An antibody at this site must cover small nonpolar patches on helices while also satisfying the glutamine, glutamate and backbone groups around them. Burying a polar group costs it its water, so shape and hydrogen bonding have to be solved together. The target is an OST-HTH/LOTUS domain-containing protein from Roseobacteraceae, possibly a single domain of it, and the binder is an antibody Fv.

Target sequence: AIPLILSAMEKIEQEDDWYALGPLGQYITAEHSDFDTRTYGHKKLSDLVKSLNEFETRKSGAQLHIRRRP

Starting Fv: VH: QVQLQESGPGLVKPSETLSLTCTVSGGFSSLDLWSWIRQPPGKGLEWIGYITLSGNTNYNPSLKSRVTISVDTAKNQFSLNLNSVTAADTAVYYCARLSFPTLGGTPTGRGIDVWGQGTPVTVSS VL: DIVMTQSPLSLPVTPGEPASMSCRSSQSYDEFADYTNLDWYLQKPGQSPQLLIYLISNRASGVSDRFSGSGSGTNFTLKISRVEAEDVGVYYCMQNIQLPITFGPGTKVDIK

In silico complex, binder last:
Amino acid sequence: AIPLILSAMEKIEQEDDWYALGPLGQYITAEHSDFDTRTYGHKKLSDLVKSLNEFETRKSGAQLHIRRRP
Amino acid sequence: QVQLQESGPGLVKPSETLSLTCTVSGGFSSLDLWSWIRQPPGKGLEWIGYITLSGNTNYNPSLKSRVTISVDTAKNQFSLNLNSVTAADTAVYYCARLSFPTLGGTPTGRGIDVWGQGTPVTVSS
Amino acid sequence: DIVMTQSPLSLPVTPGEPASMSCRSSQSYDEFADYTNLDWYLQKPGQSPQLLIYLISNRASGVSDRFSGSGSGTNFTLKISRVEAEDVGVYYCMQNIQLPITFGPGTKVDIK
């Protein structure tokens, strides 16, 4: 799961280190139609990401945002 | 500006294959999803599927067994084939771009921000 | 599949007056997505649909500030603060969080 998330972040070229979770999930689904967070024991992508030490999360407005930890 | 124009036959016989092409003016973006949507007469909108520039497709399960979407970046085109059509496939067919509207340079969500003008297709003997 | 419903299906309006319509998803934001990507589209008579609102409340480029979107959970609302004759058409909500992408059945807005 971590390689897919990092690949999506690399492909969504943006200035800000903080990525909105929606665009990331939509990109992953579009490029990897067999991706399913339940394969990793989680109902939603946000739950999966929060379980991974590799990422920070914060809520910004109505959306969860994530960033790779240094 | 990106513009989309559908082309293809307006009349298709039952059991045959409906083939449509969308010509993209203003260039392909690798982050956008190049989509087909249809609207039967007097009815609402139905998503058919989309394709990425890398060739990955996602199709509506209701049509998945009969649908193929393809892209030809050299020709600035993407296409729809729908096999074994019946009268139920009579509709206006739209090609469309599903893109990331940006706020301050950061993608926040996706919307269908460009639509073709639509091409009517009738399935009839 | 996420089923989108809309009410009313027919909305007669008077120019100059406010108008409101709603969209409901069969699953709440917390149950099916990390956030709800809920869009509104207007299809004017004889035209292709056009994007009005994306991500619940963001107006697309060139869309009048008379249009506003709001909502959460399973209930979403589109409002027109002052209806104009050019607002006639069918308004569709759409979810794009979980495949397949699905549209509501539309709210037809007519003068009178």

Nothing here is measured in a lab: the structures are predicted, and each effect is judged by a computed score for the interface. Numbering is sequential along each chain. Binder residues carry VH or VL, and all others belong to the target. Each step mutates the template, meaning the best design so far.

Step 1 makes VH T52Y in CDR-H2, where the threonine rests against Ala30 and Glu31. Predicted binding is far weaker. The complex has no reliable modelled arrangement, so there are no new contacts to read. A plausible inference is that an aromatic ring cannot fit where threonine sits so close to the helix. The starting design remains the template.

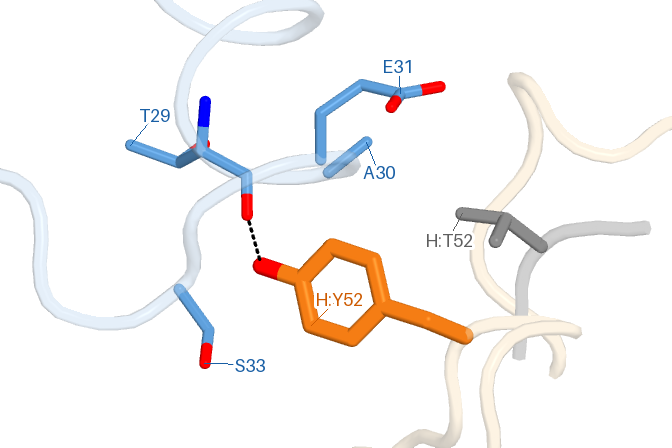
VH T52Y, with the old side chain in gray, the new one in orange, and target Thr29, Ala30, Glu31 and Ser33 in blue. Dashes in these pictures mark polar contacts in a single prediction; only those that persist from model to model count as bonds in the text.

Step 2 pairs VL Y29F with VL D30E in CDR-L1. The tyrosine has no lasting contact with the target, while the aspartate hydrogen bonds through its backbone to Lys44. The predicted effect is neutral, and neither mutation is kept. The phenylalanine also stays clear, and the Lys44 bond survives, as a main-chain bond can. Nearby, VL Tyr35 gains packing against Gln26 and VL Asp34 loses it against Leu45.

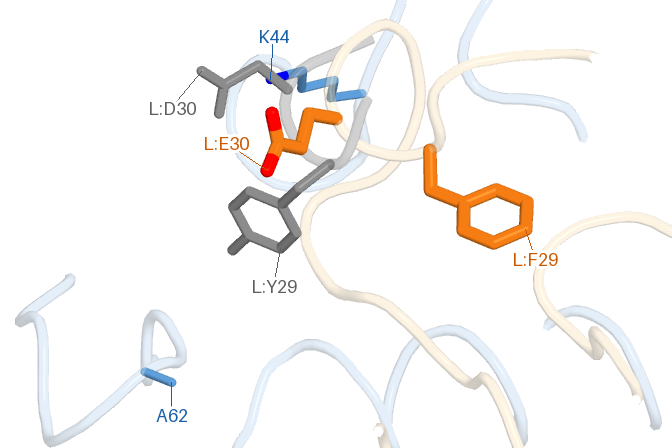
VL Y29F and VL D30E with target Lys44 and Ala62.

Step 3 combines VL D30E, at that same Lys44 contact, with VH L33V, where the CDR-H1 leucine lies against Ala30. This design is predicted to bind more tightly and becomes the template. Both new residues only graze their partners. VL Asp34 again leaves Leu45, but the backbone of VH Arg110 gains a hydrogen bond to Gln26. The shorter valine may let CDR-H3 settle closer, although neither mutation is tested alone and the credit belongs to the pair.

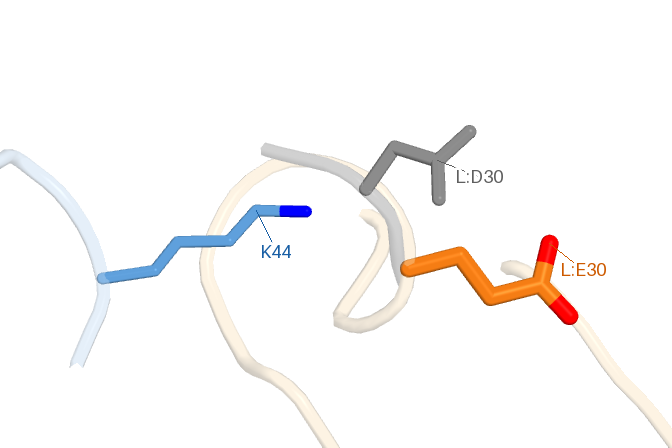
VL D30E beside target Lys44.

Step 4 introduces VH G109N in CDR-H3, at a glycine that brushes Pro23 and Gln26. The modelled interaction gets much weaker, and the template stands. The asparagine finds no steady partner, VH Phe100 moves from Pro23 to Ala30, and VH Arg110 loses its hold on Gln26. In this template, the loop apparently cannot take the side chain without shifting against the target.

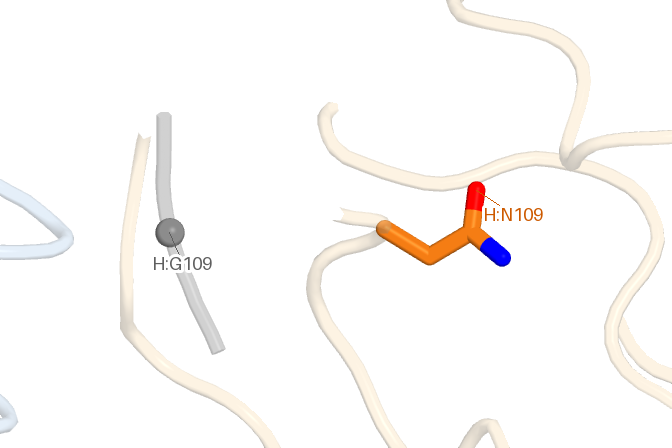
VH G109N, with the old binder laid onto the new pose and no target residue near enough to draw.

Step 5 changes another CDR-H3 glycine, one with no persistent target contact, through VH G111V. Predicted binding is stronger, and the mutation is carried forward. The valine makes no steady contact either, so contacts do not explain the gain. Because a branched residue allows fewer backbone conformations than glycine, it may steady the loop.

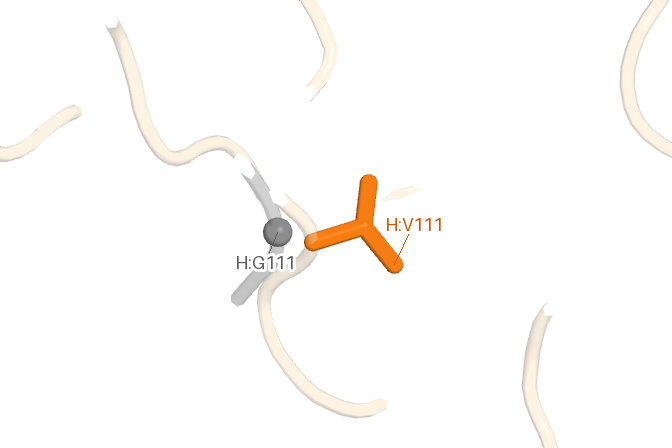
VH G111V, with no target residue close enough to show.

Step 6 tests VH V33Y together with VL A33D. The valine lightly touches Ala30, and the alanine lightly touches Lys44. The predicted effect is strongly negative, and both are discarded. No dependable pose emerges. Tyrosine may crowd the helix at Ala30, or the added carboxylate may disturb an already acidic CDR-L1; this step cannot separate the possibilities.

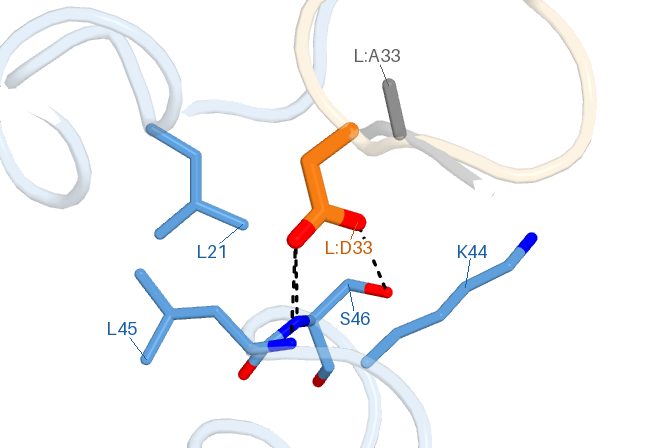
VL A33D with target Leu21, Lys44, Leu45 and Ser46.

Step 7 enlarges two aromatic residues with VH F100Y and VL Y35W. The phenylalanine covers Pro23 and Gln26, while the tyrosine lies against Gly22 and Gln63 and hydrogen bonds to Gln26. Predicted binding is about the same, so the template is retained. VH Tyr100 meets Ile12 and Pro23 and bonds to the backbone of Pro23 and Tyr27. VL Trp35 keeps its neighbours but trades the Gln26 bond for packing, and VL Asp34 gains a bond to the Leu45 backbone. The new bonds may only repay the cost of displacing water, or the mutations may offset each other.

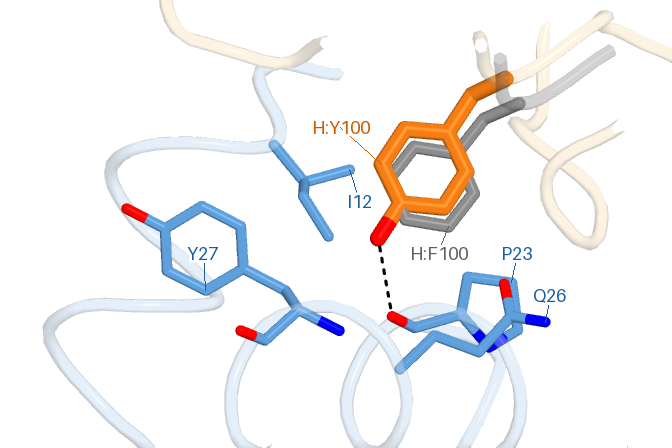
VH F100Y among target Ile12, Pro23, Gln26 and Tyr27.

Step 8 replaces the same ring over Pro23 and Gln26 with a small amide, VH F100N. The variant is far inferior by the score and is dropped. The asparagine bonds to Gln26 and CDR-L1 gains contacts, but VH Leu31 loses Lys11, and VH Pro107 loses Ile12 and Gln14. The ring probably supports a wider patch of packing, which polar contacts do not replace.

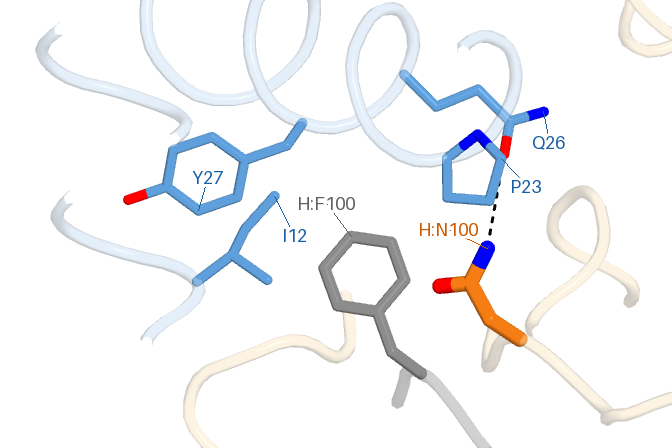
VH F100N among target Ile12, Pro23, Gln26 and Tyr27.

Step 9 makes VL D34Q. The aspartate sits against Leu21 and Ser46 and hydrogen bonds to the serine's side chain and backbone. The modelled interaction is essentially unchanged, as is the template. Glutamine only skims Leu21, Gly22 and Leu45, and the template's backbone bond from VL Glu30 to Lys44 disappears. The aspartate's tidy bonds may be worth little more than those it would make with water.

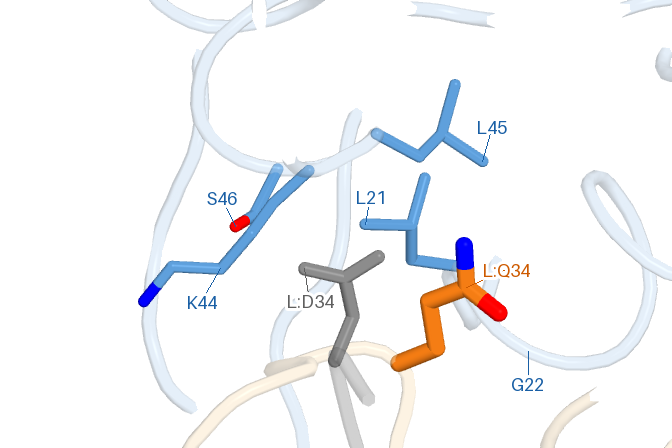
VL D34Q with target Leu21, Gly22, Lys44, Leu45 and Ser46.

Step 10 adds positive charge to both chains with VH Y50K and VL T36R. The tyrosine presses on Ala30, and the threonine just reaches Ala62. The design is predicted to bind far more weakly and is set aside. It cannot be placed on the target with confidence. Putting a charge against the Ala30 methyl group in place of a ring is a likely cost, though the arginine could also be responsible.

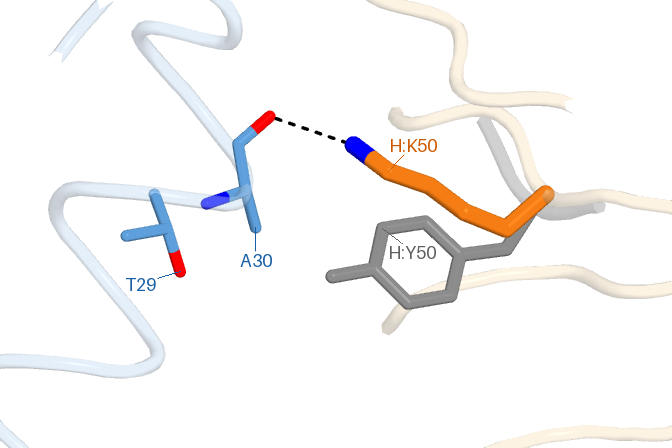
VH Y50K beside target Thr29 and Ala30.

Step 11 returns to the aspartate on Leu21 and Ser46 with VL D34S. The result is level with the template by the score and is not adopted. Serine keeps the Leu21 contact but gives up Ser46, and the backbone bond to Lys44 passes from VL Glu30 to VL Glu31. Together with step 9, this suggests that the Ser46 bonds are dispensable.

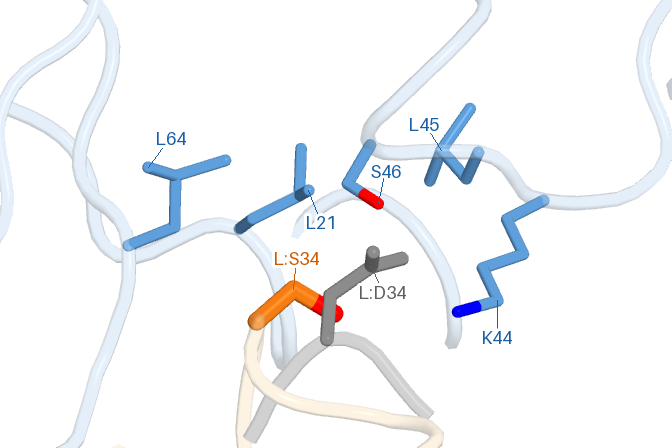
VL D34S with target Leu21, Lys44, Leu45, Ser46 and Leu64.

Step 12 makes VL A33Y, at the alanine that grazes Lys44. Predicted binding hardly moves, and alanine stays. The tyrosine also makes only glancing contact with Lys44, so there seems to be room for a ring but little for it to grip.

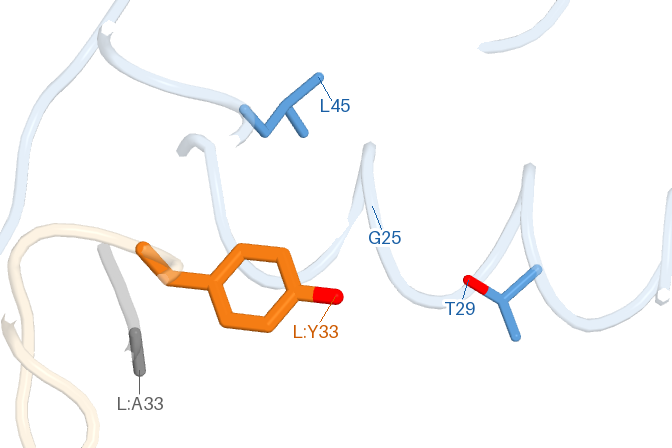
VL A33Y with target Gly25, Thr29 and Leu45.

Step 13 applies VH G109N to the current template, where the glycine still brushes Pro23 and Gln26. The predicted effect is positive, and this design becomes the template. The asparagine fits against Gly22 and hydrogen bonds to Gln63, while VH Phe100 gains contact with Tyr27. The same mutation was strongly unfavorable in step 4, and the only sequence difference is VH G111V. That valine presumably holds the loop so that the amide can reach a partner.

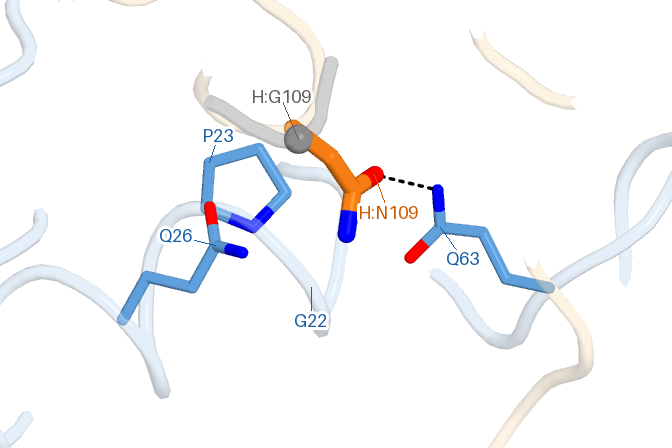
VH G109N with target Gly22, Pro23, Gln26 and Gln63.

Step 14 makes VH N56Y in CDR-H2. The asparagine lies against Glu31 and hydrogen bonds to its side chain and backbone. The modelled interaction gets weaker, so asparagine is retained. Tyrosine preserves the packing but loses the bonds, which suggests that the compact amide has the reach and geometry this glutamate needs.

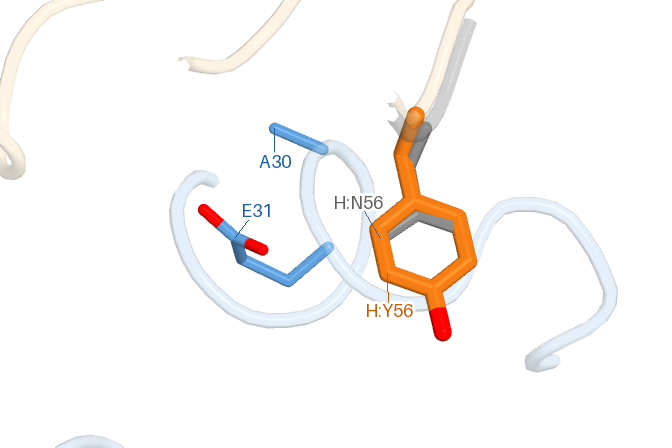
VH N56Y beside target Ala30 and Glu31.

Step 15 tests VH T106R, at a CDR-H3 threonine resting on Gln14. Predicted binding is comparable, and the template does not change. Arginine forms a salt bridge with Asp16 and both packs against and bonds to His65, but it also approaches Arg58. Repulsion between the like charges, along with the cost of ordering a long side chain, may cancel the gains.

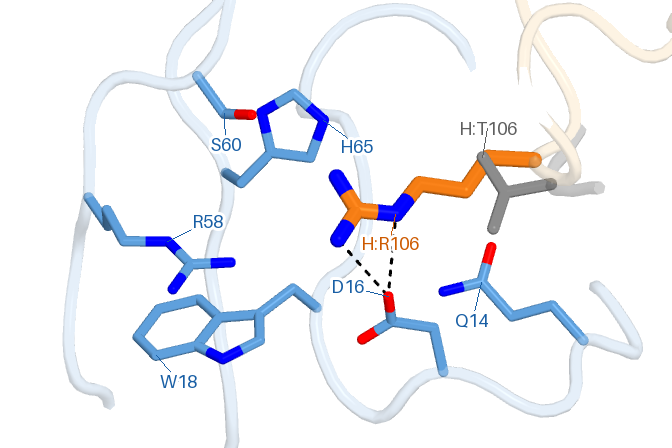
VH T106R with target Gln14, Asp16, Trp18, Arg58, Ser60 and His65.

Step 16 makes VH N109D, turning the amide that contacts Gly22 and Gln63 into a carboxylate. The predicted effect is negligible, and asparagine stays. Aspartate preserves those contacts and adds packing against Gln26, which VH Arg110 loses, while VL Leu99 picks up Thr29. In this template, size and hydrogen bonding at the position appear to matter more than charge.

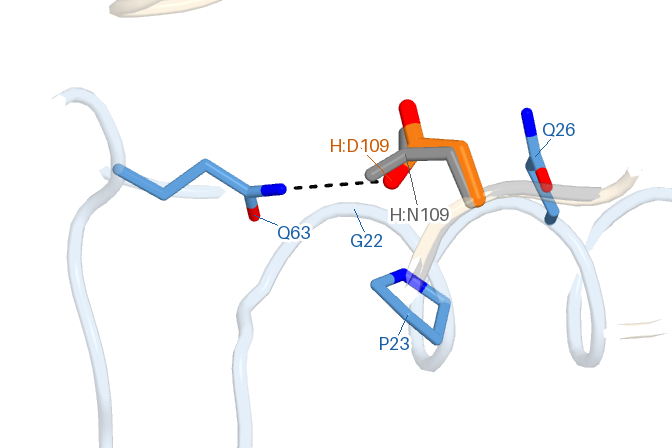
VH N109D with target Gly22, Pro23, Gln26 and Gln63.

Step 17 adds a hydroxyl through VL F32Y, where the ring only skirts Lys43 and Lys44. The variant is about equal by the score and is not kept. Tyrosine makes no sustained target contact, consistent with a position at the rim of the interface.

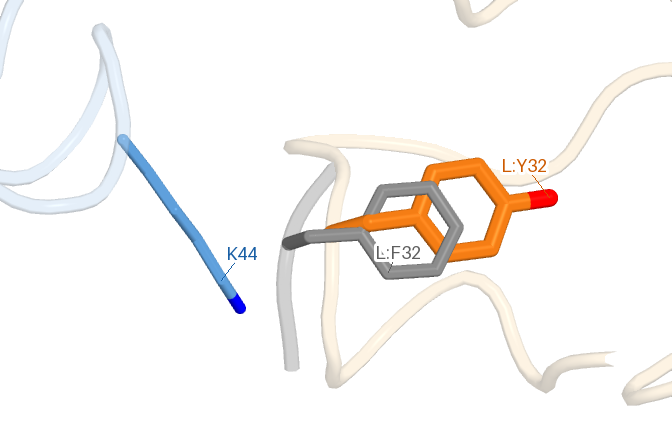
VL F32Y near target Lys44.

The best design is the template from step 13, carrying VH L33V, VH G109N, VH G111V and VL D30E. Its predicted binding is far stronger than that of the starting Fv, and its interface is modelled with confidence.

Final Fv: VH: QVQLQESGPGLVKPSETLSLTCTVSGGFSSLDVWSWIRQPPGKGLEWIGYITLSGNTNYNPSLKSRVTISVDTAKNQFSLNLNSVTAADTAVYYCARLSFPTLGGTPTNRVIDVWGQGTPVTVSS VL: DIVMTQSPLSLPVTPGEPASMSCRSSQSYEEFADYTNLDWYLQKPGQSPQLLIYLISNRASGVSDRFSGSGSGTNFTLKISRVEAEDVGVYYCMQNIQLPITFGPGTKVDIK

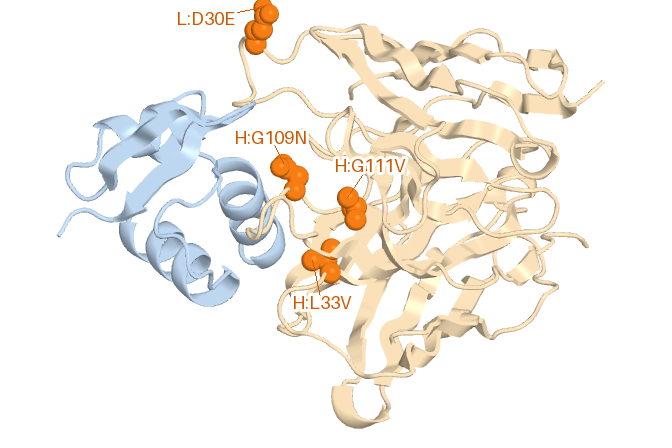
The whole final complex, with the target in pale blue, the binder in pale orange and the side chains that differ from the start as orange spheres.

Against Ala30 and Glu31, the predictions favor compact residues at VH 33 and VH 52, with VH Ser54 and VH Asn56 hydrogen bonding to the glutamate and VH Tyr50 covering the alanine. They disfavor tyrosine at VH 52 or VH 56. The pairs VH V33Y with VL A33D and VH Y50K with VL T36R are also best avoided, although the blame within each is unresolved.

Around Gly22, Pro23, Gln26 and Tyr27, they favor an aromatic ring at VH 100 over a small amide, with VH Arg110 bonded to Gln26 and with VH Leu31 and VH Pro107 covering nearby Ile12. Asparagine or aspartate at VH 109 can reach Gln63 when valine occupies VH 111, whereas asparagine with glycine still at VH 111 is strongly disfavored.

On the light chain, the modelled interface keeps an aromatic residue at VL 35 against Gly22 and Gln63. VL 32, 33 and 34 tolerate the single mutations tried there without gaining from them. Overall, the predictions favor a close, uncrowded fit at Ala30 and Glu31 and a well-supported CDR-H3 over simply adding polar contacts.